# Nanobody mutants against a Nocardia acyl-CoA-binding protein

The target is acyl-CoA-binding protein from Nocardia: MTDSQDAFEAAHADVRGLTPPPSQGVALQLYAYFQQAVVGDNTTEPPADDDSDARAKWNLWAGMKGMSRQEARSEYIALVENLKRLAGR

The starting nanobody, numbered sequentially along its chain: QVQLVESGGGLVQAGGTLKLSCAASGSVLLFYNMAWYRQAPGKQRELVASISISGRTSYADSVKGRFTISKDNAENTLYLRMNSLKPEDTAVYYCKATRRLAGSDYDYWGQGTQVTVSS

Here is the predicted structure of the unmutated complex.
Amino acid sequence: MTDSQDAFEAAHADVRGLTPPPSQGVALQLYAYFQQAVVGDNTTEPPADDDSDARAKWNLWAGMKGMSRQEARSEYIALVENLKRLAGR
Amino acid sequence: QVQLVESGGGLVQAGGTLKLSCAASGSVLLFYNMAWYRQAPGKQRELVASISISGRTSYADSVKGRFTISKDNAENTLYLRMNSLKPEDTAVYYCKATRRLAGSDYDYWGQGTQVTVSS
Repeated sequence: MTDSQDAFEAAHADVRGLTPPPSQGVALQLYAYFQQAVVGDNTTEPPADDDSDARAKWNLWAGMKGMSRQEARSEYIALVENLKRLAGR
Repeated sequence: QVQLVESGGGLVQAGGTLKLSCAASGSVLLFYNMAWYRQAPGKQRELVASISISGRTSYADSVKGRFTISKDNAENTLYLRMNSLKPEDTAVYYCKATRRLAGSDYDYWGQGTQVTVSS
């Protein structure tokens, strides 16, 4: 847990080099865990109803309310490691 | 397309133990948060236990200390070990896979397995 920040930063760098890139659903998960890890709980105003992509991102992050930054880092790291494992790395 | 199939339910005496399994298709456990829900006749479906992608667990107060959720990513199988069973644990138990996103593409349910605890 105490070294999770270093692993988180490494995972963030690693995901940018993945081929193929993550699916849209996994990309949304990565976004939300990243926001929760870096920013914490979503306290922003919800986006307009007519922007379904922005609403999906906002909603997923908002749904993580109360998840600690350490928990969010752990989920992000696990998700990236799973992607790397499927890619054969 | 996610398929989830529960097994391991049955009739057991109060105080007994059961282990439920949920076989998932593909690599579901790698990318989905997993959970067990239950529904007794005439009641709403309720969360029993959950396990995140990284393996962090959470339990309903009514089952803490008695139930253990776990998963085996290599076997793509979710488990629920139920100890010290009580008649009030009688329900259909459902496996759920979710990405915690809005929309039907992110939540999948199994068909359920019956657990009956006799006093």

Every structure and effect described here comes from computer prediction rather than measurement.

## Arg99Lys

With Arg99Lys, is the binder predicted to hold the target more firmly?

Yes, more firmly, and the change is carried forward. Both side chains at this CDR3 position rest against target Gly25 and Gln29 and hydrogen-bond to Gln29. Binder Tyr106 now also meets Gly25, perhaps because the slimmer lysine leaves it room.

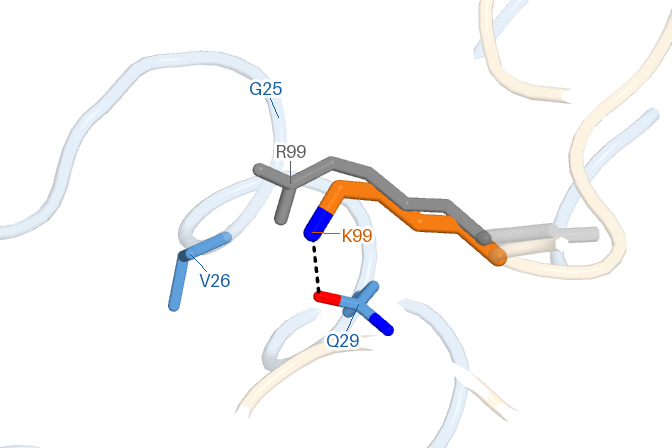
Arg99Lys beside target Gly25 and Gln29, with the old side chain gray, the new one orange and target residues blue. Throughout, dashed lines are the polar contacts of just the one model drawn; the description keeps to bonds found in a majority of the models.

## Phe31Met

How would you characterise the predicted outcome of Phe31Met?

Binding is predicted to be greatly impaired. In CDR1, Phe31 nestles among target Val26, Leu79, Asn82, Leu83 and Leu86, while its backbone hydrogen-bonds to Gln29. The mutant cannot be placed reliably, suggesting that a flexible hydrophobic chain is no substitute for the ring.

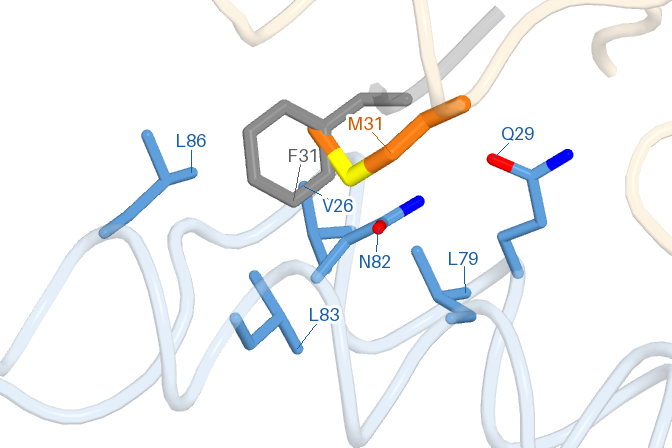
Phe31Met among target Val26, Leu79, Leu83 and Leu86.

## Ser54Thr

Would you expect Ser54Thr to destabilise the complex?

Yes, severe destabilisation is predicted. Ser54 in CDR2 lies against target Glu75 and hydrogen-bonds to it through both backbone and side chain. Threonine keeps a hydroxyl, yet no dependable binding arrangement emerges, so its extra methyl may crowd the site.

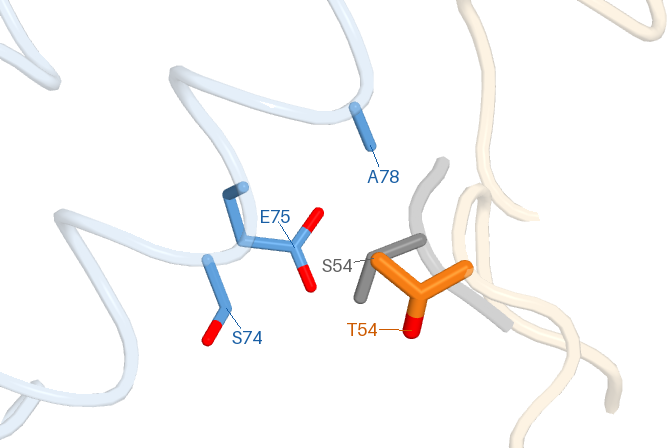
Ser54Thr near target Ser74, Glu75 and Ala78.

## Leu30Gln

Does Leu30Gln tend to improve or spoil predicted binding?

It spoils it badly. This CDR1 position keeps its packing and backbone hydrogen bond with target Asn82 but loses Leu86, probably a poor partner for a polar amide. The hydrogen bond from binder Asn33 to target Tyr33 also disappears.

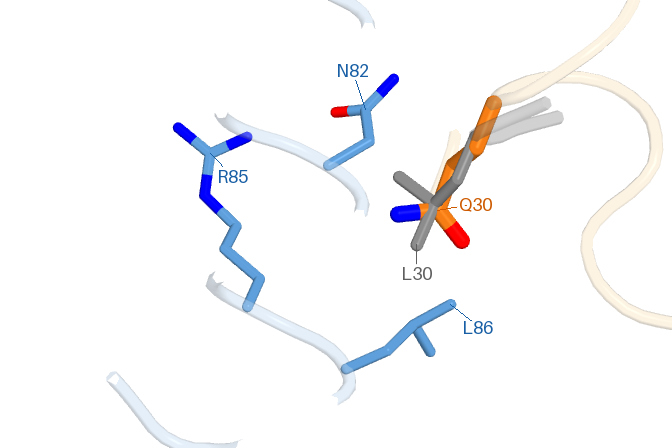
Leu30Gln beside target Asn82, Arg85 and Leu86.

## Lys99Asn

Is Lys99Asn predicted to bind better or worse than the best design so far?

Far worse. Asparagine still touches target Gln29 but loses the hydrogen bond to it and the contact with Gly25, plausibly for lack of reach. Binder Tyr106 also leaves Gly25, and binder Asn33 no longer bonds to target Tyr33.

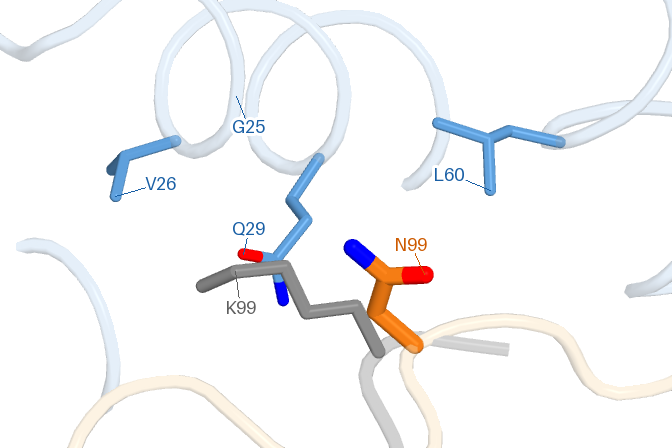
Lys99Asn with target Gly25, Gln29 and Leu60.

## Leu30Ile

Weaker or stronger: modelled binding with Leu30Ile?

Much weaker. Binder Leu30 leans on target Asn82 and Leu86, whereas its isomer leaves the nanobody without a convincing placement. The two are similarly hydrophobic, so the likely difficulty is shape: isoleucine branches closer to the backbone.

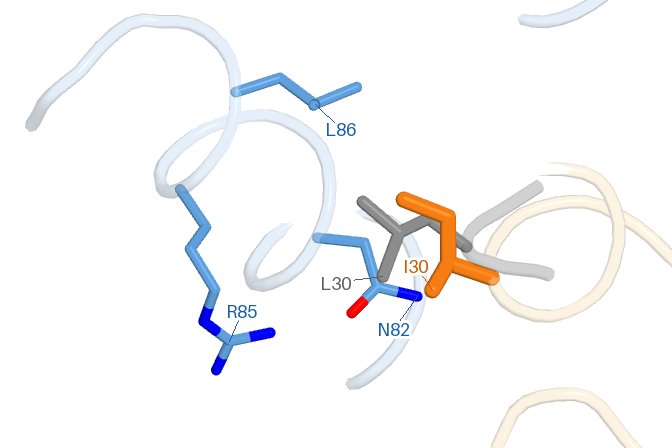
Leu30Ile next to target Asn82, Arg85 and Leu86.

## Phe31Glu

Would Phe31Glu give the binder a firmer predicted hold?

No, a far looser one. Glutamate touches only target Gly25 and Val26, and the nanobody shifts, probably because burying a charge among leucines is costly. Binder Leu30 trades target Asn82 and Leu86 for Val26. New contacts from binder Ile53 to target Gln29 and binder Lys99 to target Leu60 do not compensate.

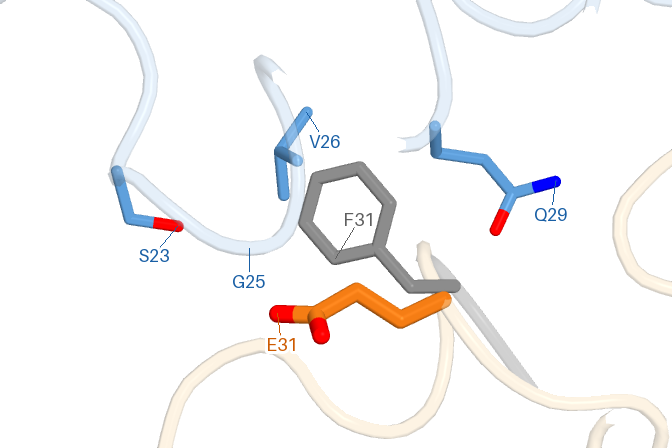
Phe31Glu near target Gly25, Val26 and Gln29, with the old binder laid onto the new pose.

## Ser54Tyr

What is the computed effect of Ser54Tyr on binding?

It is severely impaired. Binder Ser54 fits closely against target Glu75, and with tyrosine the complex takes no trustworthy form. The bulky ring probably carries its hydroxyl too far out to reproduce serine's hydrogen bond.

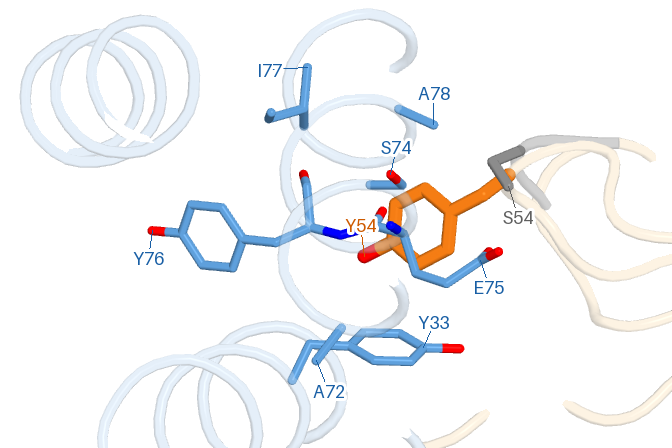
Ser54Tyr overlaid on the earlier pose, near target Ser74, Glu75 and Ala78.

## Ser27Phe

Is Ser27Phe expected to make the complex less stable?

Yes, much less stable. Ser27 in CDR1 only grazes target Leu86. A phenylalanine might in principle pack against that leucine, but the mutant has no reliable placement. Serine's marginal contact does not explain so large a loss.

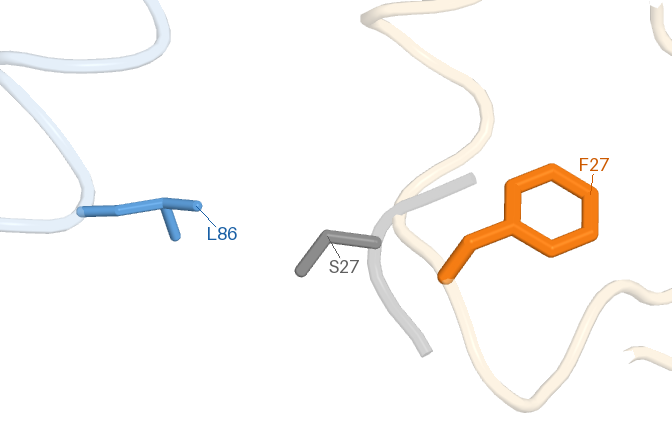
Ser27Phe superimposed on the earlier pose, beside target Leu86.

## Phe31Ile

Does Phe31Ile help or harm modelled binding?

It harms it greatly. The backbone hydrogen bond to target Gln29 survives, but of the ring's packing partners only Leu79 remains, suggesting that isoleucine cannot span the patch. Binder Lys99 also loses its bond to Gln29, and both it and binder Tyr106 part from target Gly25.

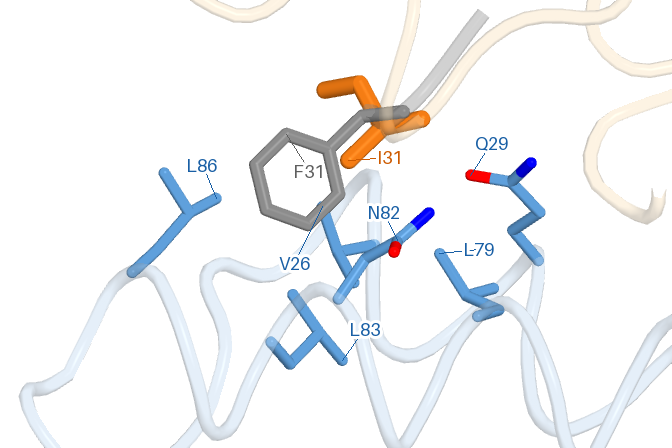
Phe31Ile among target Val26, Gln29, Leu79 and Leu83.

## Phe31Gln

If you ordered the Phe31Gln mutant, should you expect better or worse binding?

Worse, as predicted binding drops steeply. No clear binding arrangement replaces the one in which Phe31 covers target Val26 and the nearby leucines. Glutamine is uncharged, but its amide seems ill suited to this largely hydrophobic surface.

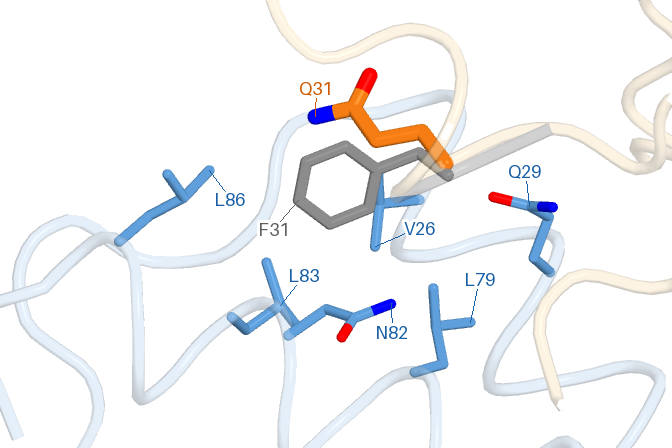
Phe31Gln laid onto the earlier pose, with target Val26, Leu79, Leu83 and Leu86.

## Phe31His

Is computed binding weaker or stronger with Phe31His?

Far weaker. Histidine keeps a flat aromatic ring, yet the nanobody's position becomes uncertain. Being smaller and more polar, that ring probably cannot match the packing of Phe31 against target Leu79, Leu83 and Leu86.

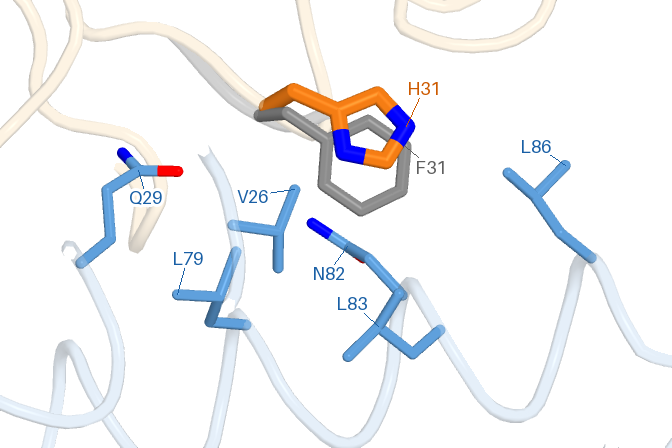
Phe31His overlaid on the earlier pose, among target Val26, Leu79, Leu83 and Leu86.

## Lys99Met

With Lys99Met, would the modelled binder grip the target more firmly?

No, less firmly. Methionine is long enough to keep touching target Gly25 and Gln29, but it lacks the amino group that bonds to Gln29. Binder Tyr106 loses Gly25, and binder Asn33 loses its bond to target Tyr33. The retained reach may explain why the penalty is milder than with asparagine.

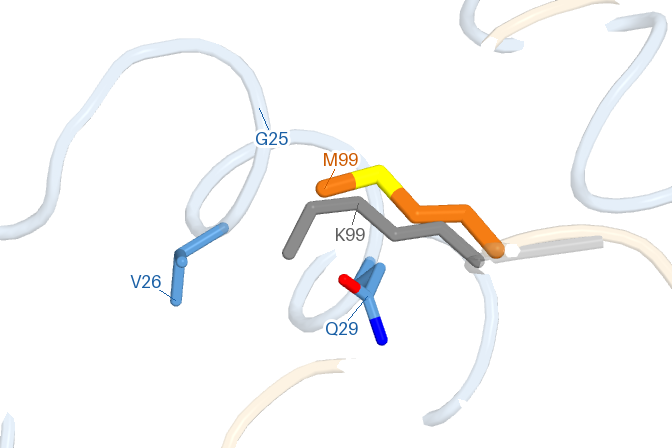
Lys99Met beside target Gly25, Val26 and Gln29.

## Ile53Thr

How would you describe predicted binding after Ile53Thr?

It is heavily impaired. Ile53 in CDR2 sits against target Ala78 and Leu79, with a backbone hydrogen bond to Glu75. The mutant finds no convincing position. Threonine is similarly branched but smaller and polar, so hydrophobic bulk appears to matter here.

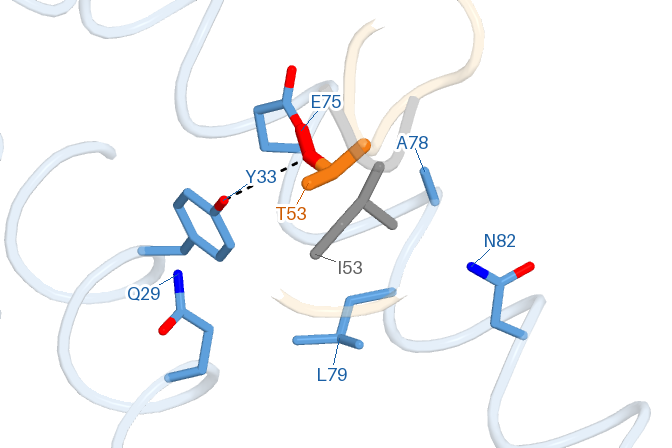
Ile53Thr near target Tyr33, Glu75, Ala78 and Leu79.

## Ser54Lys

Would you expect the complex to lose stability with Ser54Lys?

Yes, a large loss is predicted. Lysine could in principle replace serine's hydrogen bond to target Glu75 with a salt bridge, but no reliable complex emerges. As with threonine and tyrosine, the side chain may simply be too large.

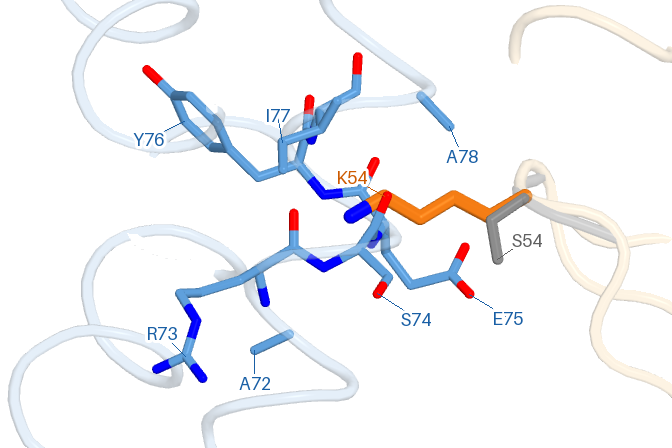
Ser54Lys superimposed on the earlier pose, near target Ser74, Glu75 and Ala78.

## Lys99His

Is Lys99His predicted to improve binding or spoil it?

It is predicted to spoil it badly. Histidine keeps the contacts with target Gly25 and Gln29, hydrogen bond included, and only the touch of binder Tyr106 on Gly25 is lost. These contacts hardly account for the size of the drop, though lysine's charge or flexibility may matter.

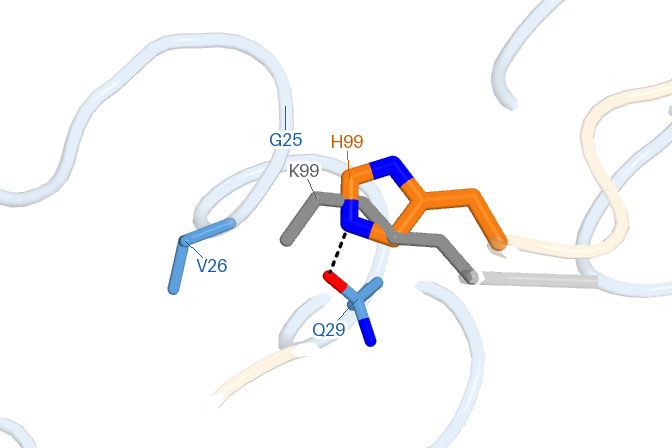
Lys99His next to target Gly25, Val26 and Gln29.

## Leu30Lys

Against the best design so far, is predicted binding better or worse with Leu30Lys?

Much worse. The fit of Leu30 against target Asn82 and Leu86 gives way to an uncertain placement. Lysine probably mimics leucine's compact hydrophobic shape poorly, and its charge may be unwelcome near target Arg85.

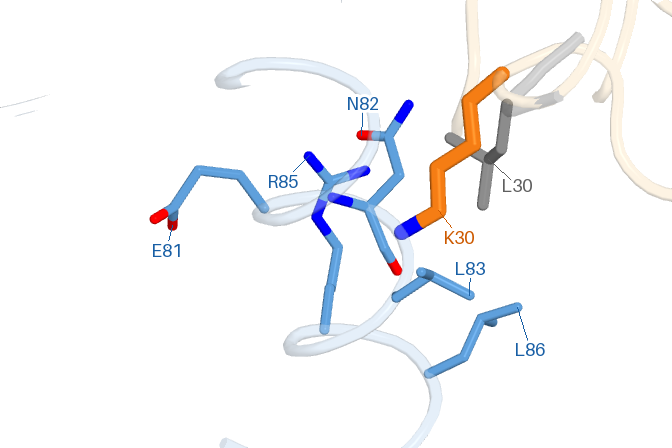
Leu30Lys laid onto the earlier pose, beside target Asn82, Arg85 and Leu86.

## Arg100Ser

Weaker or stronger: predicted binding with Arg100Ser?

Stronger, and the change joins Arg99Lys in the best design so far. Arg100 in CDR3 only brushes target Gly63 and Met67, whereas serine hydrogen-bonds to the Gly63 backbone. Binder Ala102 also settles against Gly63, although binder Leu101 leaves target Leu60 and binder Tyr106 leaves target Gly25. The small side chain may let this part of the loop draw closer.

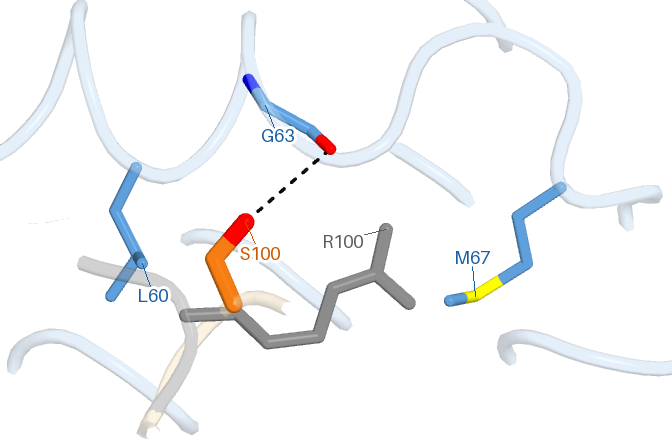
Arg100Ser with target Leu60, Gly63 and Met67.

## Lys99Asp

Would adding Lys99Asp be expected to tighten the binder's hold?

No, the predicted hold is far looser. Lysine reaches target Gly25 and donates a hydrogen bond to Gln29, while the aspartate mutant has no dependable placement. A short, negative side chain probably offers neither the reach nor the chemistry this position needs.

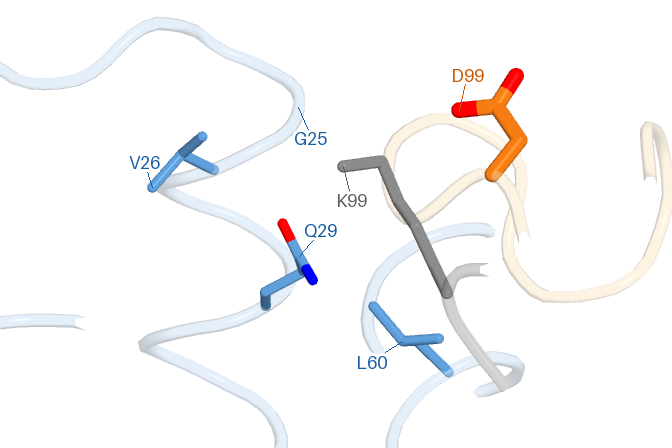
Lys99Asp overlaid on the earlier pose, near target Gly25, Gln29 and Leu60.

## Arg99Lys+Arg100Ser and what the target wants

The best design overall is Arg99Lys+Arg100Ser, which has a confidently modelled interface and is predicted to bind better than the starting nanobody.

Its sequence: QVQLVESGGGLVQAGGTLKLSCAASGSVLLFYNMAWYRQAPGKQRELVASISISGRTSYADSVKGRFTISKDNAENTLYLRMNSLKPEDTAVYYCKATKSLAGSDYDYWGQGTQVTVSS

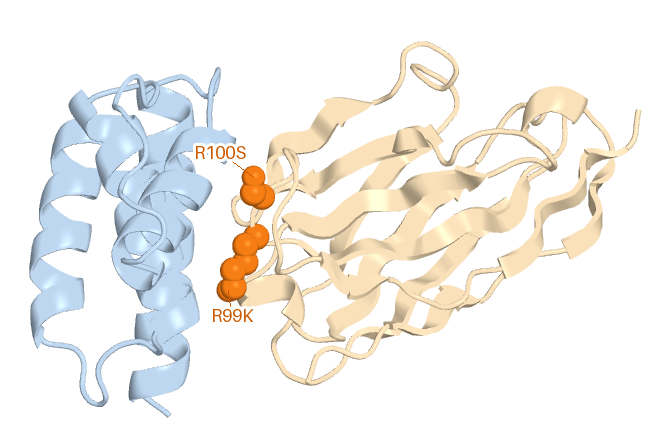
The whole final complex, with the target pale blue, the binder pale orange and the Arg99Lys+Arg100Ser side chains as orange spheres.

The predictions favor hydrophobic side chains of particular shapes against the target's helices. Binder Phe31 covers target Val26, Leu79, Leu83 and Leu86, flanked by binder Leu30 on Asn82 and Leu86 and binder Ile53 on Tyr33, Ala78 and Leu79. Every replacement tried at these positions sharply lowers predicted binding, even the hydrophobic ones.

Polar contacts complete the modelled interface. Target Glu75 takes hydrogen bonds from binder Ser52, Ser54 and the Ile53 backbone, and target Glu71 forms a salt bridge with binder Arg56, although changes at 52 and 56 are untested. In CDR3, the predictions favor a long, flexible, positive side chain at 99 facing target Gln29, with lysine ahead of arginine, and a small hydrogen-bonding serine at 100 facing target Gly63.

The predictions argue against polar or reshaped side chains at binder positions 30 and 31, threonine at 53, enlarging Ser54, phenylalanine at 27, and a short, neutral or acidic residue at 99.